The target was an HPF/RaiA family ribosome-associated protein from Paraburkholderia.

Target sequence: MDIIYLGFSGSDSLEAEAAAQLIRLERYAAKVFGCKLAIGLTRTDRGDIRYDVSLDVLMAEDSATLIGHGQNESIELAIGSAFDAAERALQIEVFKARGRLR

Starting nanobody, numbered sequentially along the chain: QVQLVESGGGLVQPGGSLRLSCAASGIDFFPANAGWYRQAPGKQRELVARSAWNGSTDYADSVKGRFTISRDNDKSTVYLQMNSLKPEDTAVYYCNIEEMLKGSTESEDSWGQGTQVTVSS

Here is the predicted structure of the unmutated complex.
Amino acid sequence: MDIIYLGFSGSDSLEAEAAAQLIRLERYAAKVFGCKLAIGLTRTDRGDIRYDVSLDVLMAEDSATLIGHGQNESIELAIGSAFDAAERALQIEVFKARGRLR
Amino acid sequence: QVQLVESGGGLVQPGGSLRLSCAASGIDFFPANAGWYRQAPGKQRELVARSAWNGSTDYADSVKGRFTISRDNDKSTVYLQMNSLKPEDTAVYYCNIEEMLKGSTESEDSWGQGTQVTVSS
């Protein structure tokens, strides 16, 4: 998985955190072609740091892209929230596929 | 080199619908901000709808509830669904793509040539 950093440099620890979050998607591995992750850092007016995360999950068969977003002062929570949202979207797509198979 | 191809404009009666599309080439759409602006004769260009790379959206008050922006990053395409069109929506609509630069706070803007939307009886 390639990670795009906006407004800061990445790190090996961030690469490791993203890889750990990918484990959550392993149960859907047959349906997922790949993922794209972007992480942005911004400084608020008060000088606090905020992270924004966008995750695109590339589906193998339906050509749909499922999207997760997260935003937090903690980079781990921002990443986790993006994966939470993408996983929920994946669960919905799996449910729809089961309905189509009858 | 960057190209933006807009489509879907035209003449429509009040209450009608149109769907604008903007297909980009030469731009990495992940991550990018994408939006639609419009300009009526004698007026300044104004924001209609924007889809940010981080998932936030923004709409002009005059179009909220009637227009919906969407995007497909894999196809490098942004859409504007315009419902319940009114004569005051008549304008040239411009696609804007703001490509976010890796490792930077900077971005590069690209603009389409514009597509005319006319709402008339």

All structures and binding outcomes described here were predicted by computer rather than measured.

Upon substitution of the binder's Phe30 to Met and Thr105 to Tyr, the complex was predicted to form far less readily. In the parent, Phe30 of CDR1 lay against the target's strand residues Lys36, Leu37, Ala38, Ser54 and Asp56, while Thr105 of CDR3 only grazed the target's Gly7. The variant could not be placed reliably. Losing the broad ring was a plausible cause, although the substitutions were not separated.

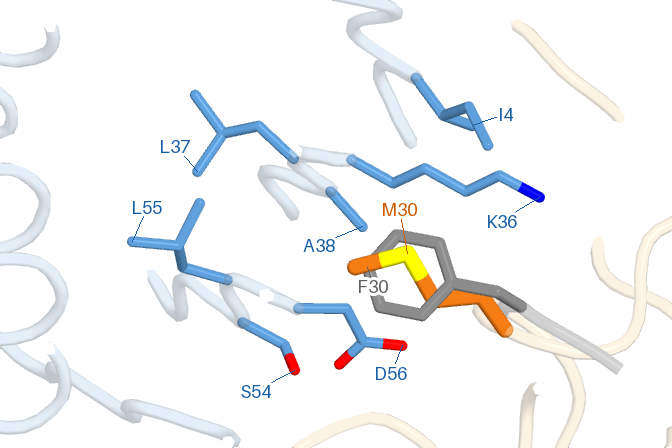
Phe30 to Met near the target's Lys36, Ala38 and Asp56, with the old side chain in gray, the new one in orange and target residues in blue. These views use one predicted model apiece and draw its polar contacts as dashes; some don't hold up in repeat predictions, and the text doesn't count them.

The interface after Phe30 to Pro and Gly55 to Ala was plausibly much less stable in the model. No dependable binding mode emerged. Proline restricts the backbone and could hardly cover the same surface as phenylalanine, while alanine added a methyl group where CDR2 had lightly brushed the target's His69.

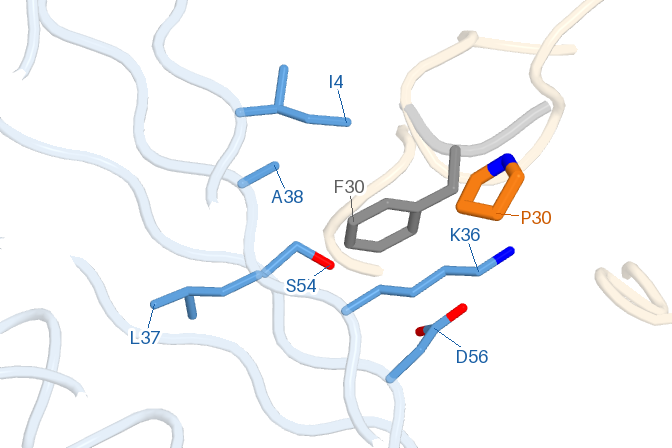
Phe30 to Pro, overlaid on the parent's pose, near the target's Lys36, Leu37 and Ala38.

Predicted binding after Asn54 to His and Thr105 to Leu deteriorated sharply. In CDR2, His54 kept asparagine's packing on the target's Asp52 and its backbone hydrogen bond to His69, and Leu105 reached the target's Leu6, Gly7 and Thr42. However, the binder's Trp53 lost its backbone hydrogen bond to the target's Ser54, suggesting that the added contacts did not offset a disturbed CDR2.

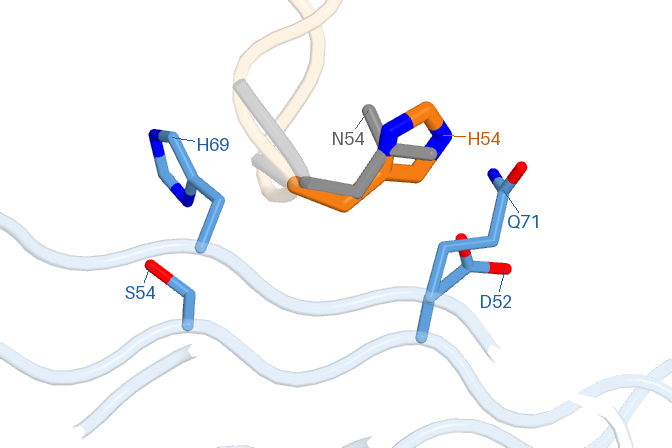
Asn54 to His near the target's Asp52 and His69.

For the variant with Phe30 to Leu and Asn54 to Val, binding was expected to be much weaker than the parent's. Its position on the target was uncertain. Leucine is hydrophobic but lacks a flat aromatic face, and valine put a branched, nonpolar group where the binder had met the target's acidic Asp52. Either could have been responsible.

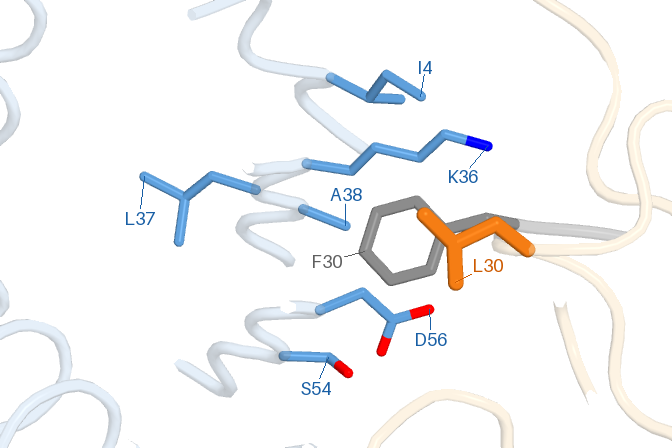
Phe30 to Leu, overlaid on the parent's pose, near the target's Lys36, Ala38 and Ser54.

The computed effect of Gly55 to Leu with Thr105 to Arg was strongly unfavorable. The original residues had only skimmed the target's His69 and Gly7, respectively, yet the variant had no credible pose. So little lost contact could not explain the result, though the larger side chains may have crowded the interface or reshaped their loops.

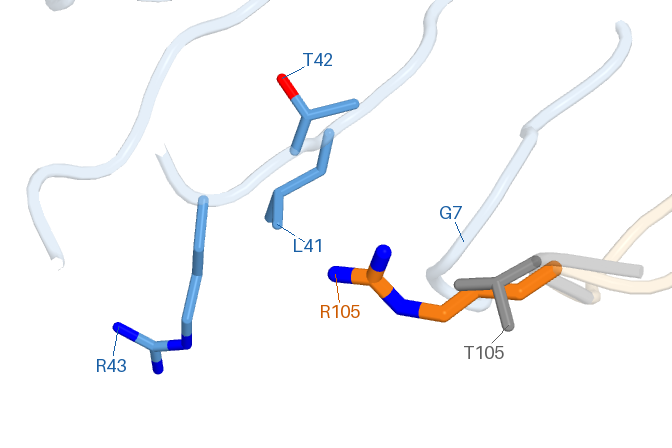
Thr105 to Arg near the target's Gly7, Thr42 and Arg43.

Met100 to Ala with Gly103 to Thr, both in CDR3, appeared to hurt predicted binding severely. Met100 had rested on the target's Leu6, and Gly103 had formed a backbone-to-backbone hydrogen bond with the target's Tyr5. No reliable complex was obtained. Alanine probably gave up hydrophobic contact, and the β-branched threonine may have hindered the backbone pairing.

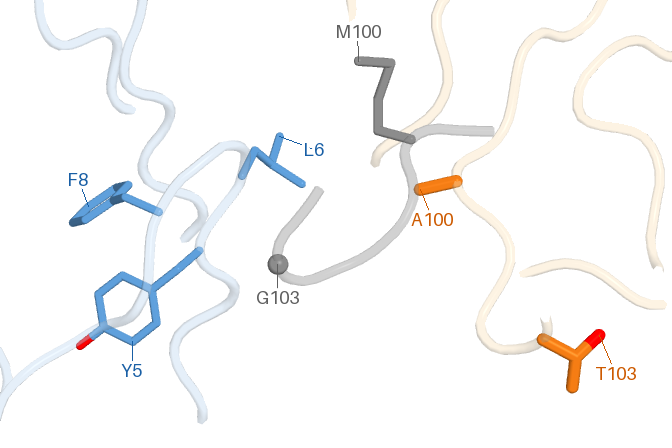
Met100 to Ala and Gly103 to Thr, overlaid on the parent's pose, near the target's Tyr5 and Leu6.

Upon Trp53 to Phe and Lys102 to Ser, the modelled complex formed far less readily. Trp53 had spread across the target's Leu6, Ala38, Gly40, Asp52 and Ser54, and Lys102 had packed against the target's Ile4. The variant's placement was unresolved. Small residues such as alanine and glycine leave room on a sheet for a large ring, which phenylalanine may have filled less well, while serine lacked lysine's long aliphatic stem.

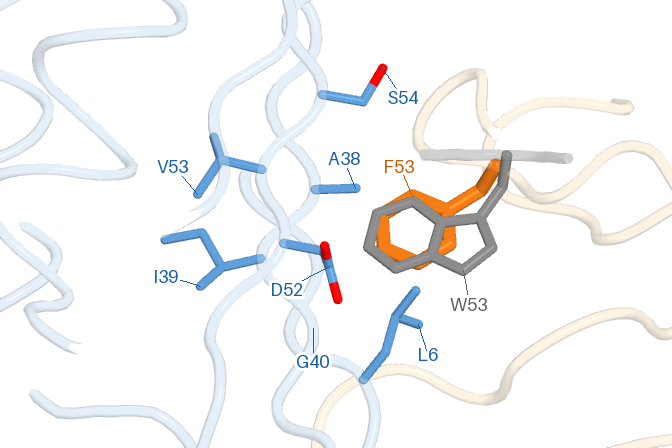
Trp53 to Phe near the target's Leu6, Ala38 and Gly40.

The predicted interface after Pro31 to Ile and Asn54 to Tyr was plausibly more stable. In CDR1, Ile31 retained proline's contacts with the target's hydrophobic Ile4 and Leu6 but left Ala38. Tyr54 stayed on the target's Asp52, gave up the backbone bond to His69, hydrogen-bonded to Arg50 and packed on Gln71. Elsewhere, the binder's Asp28 gained a salt bridge with the target's Lys36, Phe30 reached the target's Ile4, and Trp53 reached its Ile39. Replacing the rigid proline may have let CDR1 settle more closely, but neither substitution could be credited alone. Both were carried forward in the new parent.

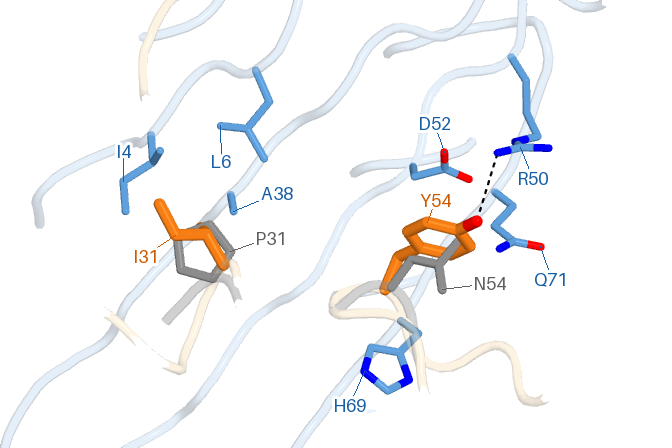
Pro31 to Ile and Asn54 to Tyr near the target's Ile4, Leu6, Arg50, Asp52 and Gln71.

Computed binding after Gly55 to Ile and Gly103 to Ala deteriorated greatly. Ile55 packed on the target's His69, which glycine had merely brushed, and Ala103 preserved the backbone bond to the target's Tyr5. Trp53, however, lost the target's Ile39 and Val53, and Tyr54 lost its Gln71. Bulk at position 55 may have shifted the neighboring CDR2 residues, though a cost from Ala103 could not be excluded.

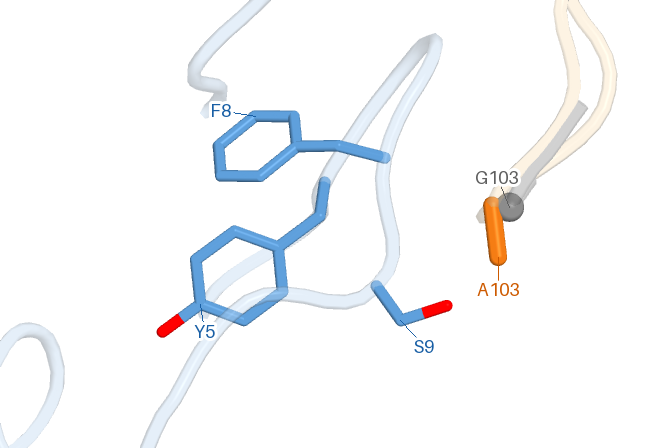
Gly103 to Ala near the target's Tyr5 and Phe8.

For the variant with Ser56 to Arg and Thr105 to Asn, binding was expected to be on par with the parent's. Ser56 in CDR2 had hydrogen-bonded to the target's Gln71, whereas arginine found no lasting partner. Asn105 grazed the target's Leu41 as well as Gly7. The serine's bond therefore looked dispensable, and the parent was retained.

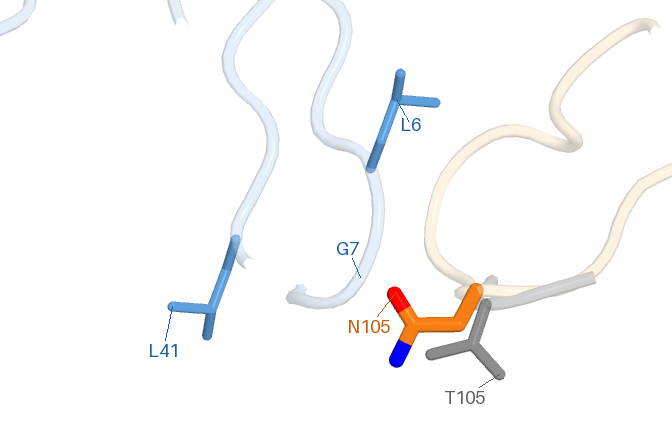
Thr105 to Asn near the target's Gly7 and Leu41.

The predicted effect of Tyr54 to Gly with Gly103 to Pro was highly unfavorable. Gly54 recovered the backbone bond to the target's His69 but abandoned Arg50, Asp52 and Gln71. Pro103 lost the backbone bond to the target's Tyr5, consistent with proline having no amide hydrogen and little conformational freedom. The Asp28 salt bridge and Trp53's contacts with the target's Ile39 and Val53 also disappeared, so the disruption extended to every CDR.

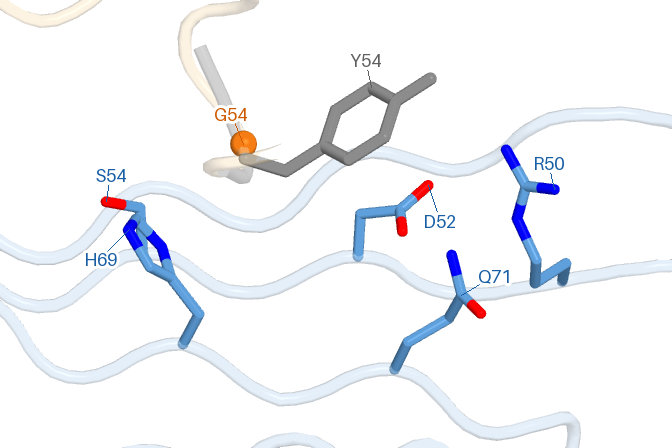
Tyr54 to Gly near the target's Arg50, Asp52, His69 and Gln71.

Phe30 to Trp with Trp53 to Phe seemed to damage modelled binding badly. These rings had together covered the target's sheet from Ile4 and Lys36 across to Gly40 and Asp52, and exchanging them left no trustworthy pose. Aromatic character alone was evidently insufficient, perhaps because at least one site required a ring of a particular size.

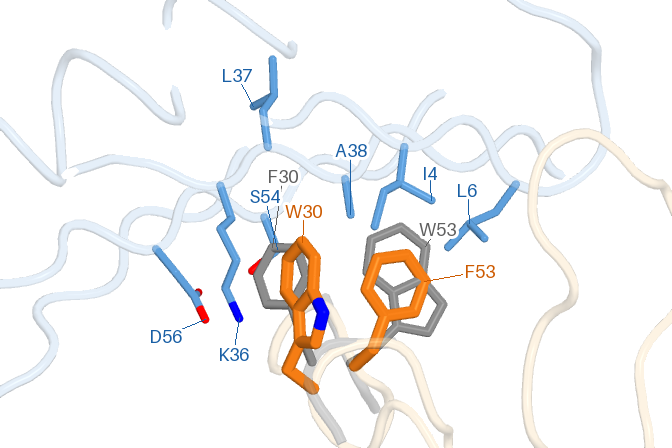
Phe30 to Trp and Trp53 to Phe near the target's Leu6, Lys36, Ala38 and Ser54.

Upon Tyr54 to Asn and Thr105 to Ser, the complex was predicted to form more readily. The restored Asn54 gave up the target's Arg50 and Gln71, but hydrogen-bonded to Asp52 while still packing on it, and regained the backbone bond to His69. An amide is a natural donor to a carboxylate, which may have suited this site. Ser105, like threonine, only grazed the target's Gly7.

The gain came even though Trp53 lost the target's Ile39 and Val53 and Ser56 lost its bond to Gln71, so those contacts were apparently not essential. This variant became the parent, keeping Ile31 alongside Asn54 and Ser105.

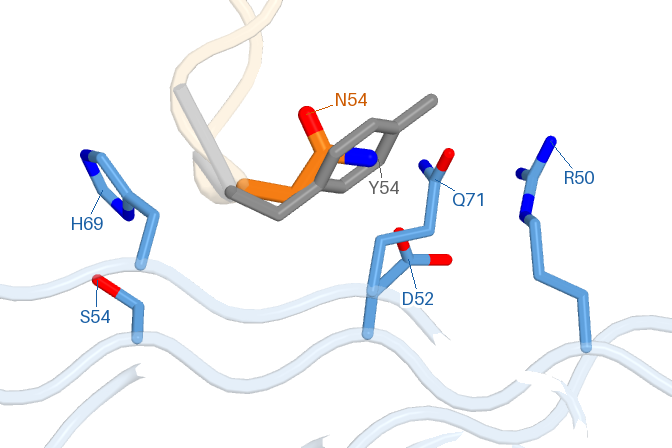
Tyr54 to Asn near the target's Arg50, Asp52 and His69.

The modelled interface after Asn54 to Thr and Lys102 to Leu was plausibly far less stable. Thr54 kept the packing on the target's Asp52 and the backbone bond to His69, but not the hydrogen bond to Asp52. Leu102 only skimmed the target's Ile4, Tyr5 and Leu6, where lysine had packed against Ile4. The framework residue Asp74 also lost a hydrogen bond to the target's Thr65. Both replacements may have lacked the necessary reach.

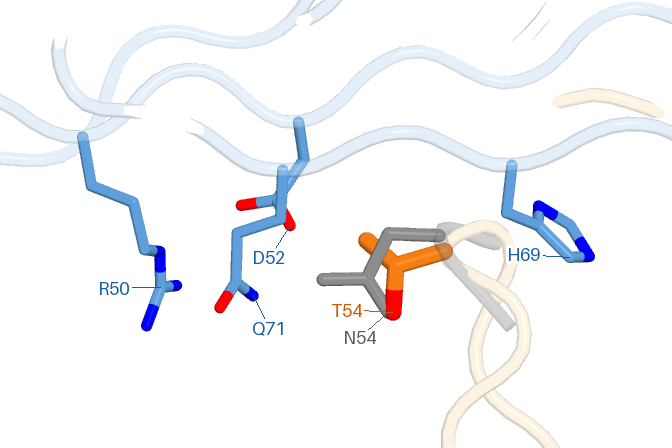
Asn54 to Thr near the target's Asp52 and His69.

Predicted binding after Trp53 to Tyr and Lys102 to Tyr deteriorated steeply, and no convincing pose remained. Like phenylalanine, tyrosine may have been too small to replace the indole over the target's Leu6, Ala38 and Gly40. A rigid ring in place of the flexible lysine beside the target's Ile4 could also have contributed.

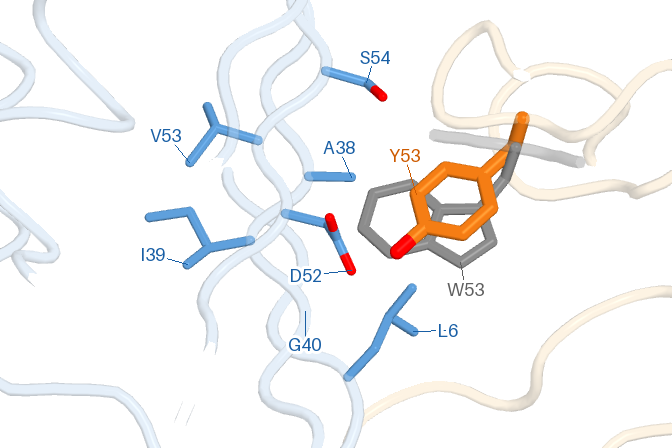
Trp53 to Tyr near the target's Leu6, Ala38, Gly40 and Ser54.

For the variant with Gly55 to Tyr and Lys102 to Val, binding was expected to be weaker than the parent's. Tyr55 replaced a faint contact with the target's His69 by hydrogen-bonding to Asp56 and packing on Ile67, while Val102 maintained the packing on the target's Ile4. These contacts did not explain the decline. A cost in loop conformation was possible, since glycine adopts backbone angles that other residues disfavor.

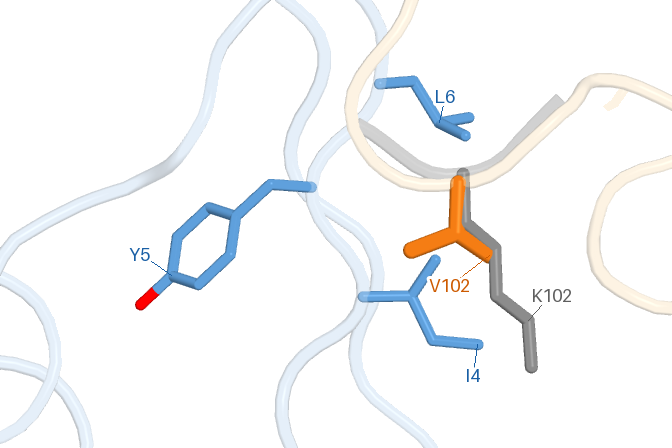
Lys102 to Val near the target's Ile4, Tyr5 and Leu6.

The computed effect of Ser104 to Gly with Ser105 to Thr was unfavorable. Gly104 preserved serine's backbone-to-backbone hydrogen bond with the target's Gly7, and position 105 still only grazed that residue. The contacts thus offered no explanation, although added flexibility at 104 or branching at 105 might have made the paired conformation of CDR3 less favorable.

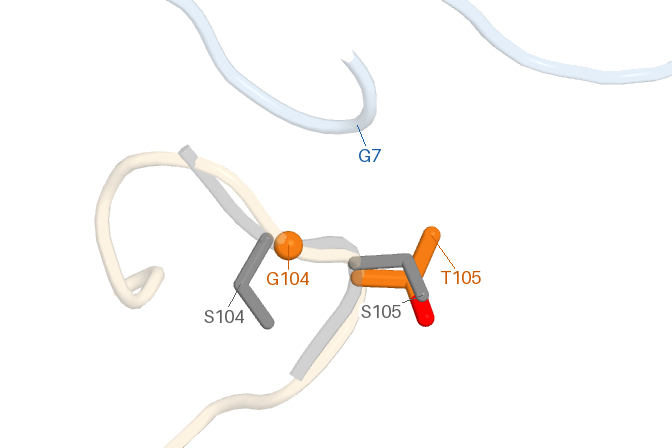
Ser104 to Gly and Ser105 to Thr near the target's Gly7.

Gly55 to Asp with Ser105 to Arg appeared to hurt predicted binding. Asp55 packed on the target's His69 where glycine had hardly reached it, but the neighboring Asn54 lost its backbone bond to that histidine. Arg105, replacing a serine beside the target's Gly7, brought positive charge close to the target's Arg43. A displaced CDR2 and electrostatic repulsion were both plausible causes.

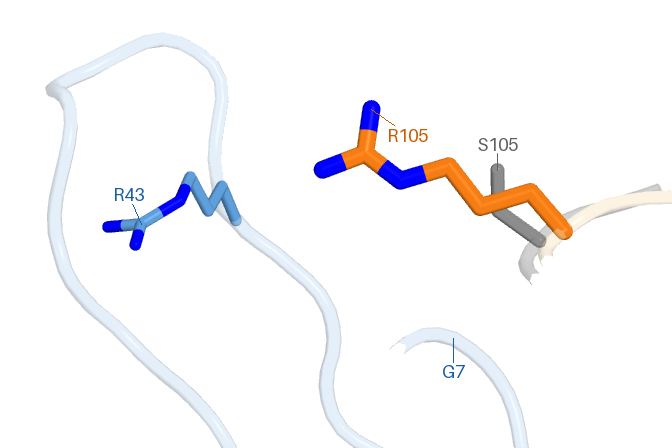
Ser105 to Arg near the target's Gly7 and Arg43.

The best design overall came from the thirteenth step and differed from the start only by Pro31 to Ile and Thr105 to Ser. It was predicted to bind better than the starting nanobody, with moderate confidence in its interface.

Final sequence: QVQLVESGGGLVQPGGSLRLSCAASGIDFFIANAGWYRQAPGKQRELVARSAWNGSTDYADSVKGRFTISRDNDKSTVYLQMNSLKPEDTAVYYCNIEEMLKGSSESEDSWGQGTQVTVSS

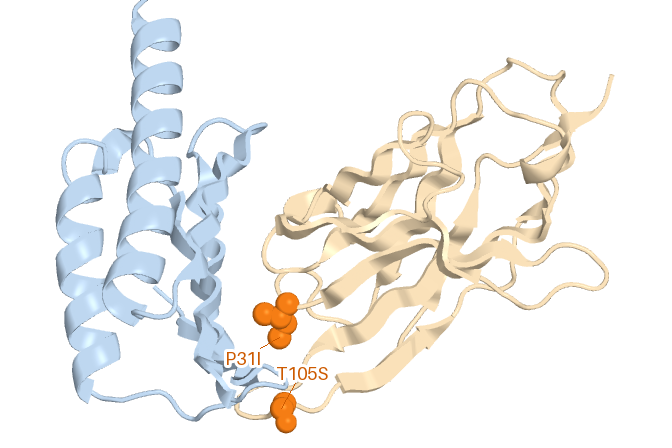
The final complex, with the target in pale blue, the binder in pale orange and the side chains that differ from the start as orange spheres.

The predictions favored a binder that covered the target's sheet with large aromatic side chains: Phe30 over the target's Lys36 to Ala38, and Trp53 over its Leu6, Ala38 and Gly40. Ile31, Met100 and Lys102 supplied aliphatic packing on the target's Ile4 and Leu6, while Gly103 and Ser104 paired through their backbones with the target's Tyr5 and Gly7. Polar groups completed the interface, with the binder's Asn54 meeting the target's Asp52 and His69, Asp28 meeting Lys36, and the framework's Asn73 and Asp74 meeting Asp56 and Thr65. Tyrosine was also accommodated at 54, and a small polar residue suited 105.

The predictions disfavored replacing Phe30 or Trp53, even with other aromatics, adding a side chain at Gly55 or Gly103, and placing bulk or positive charge at 105, near the target's Arg43. Because every step combined substitutions, these preferences were inferred from recurring patterns rather than isolated effects.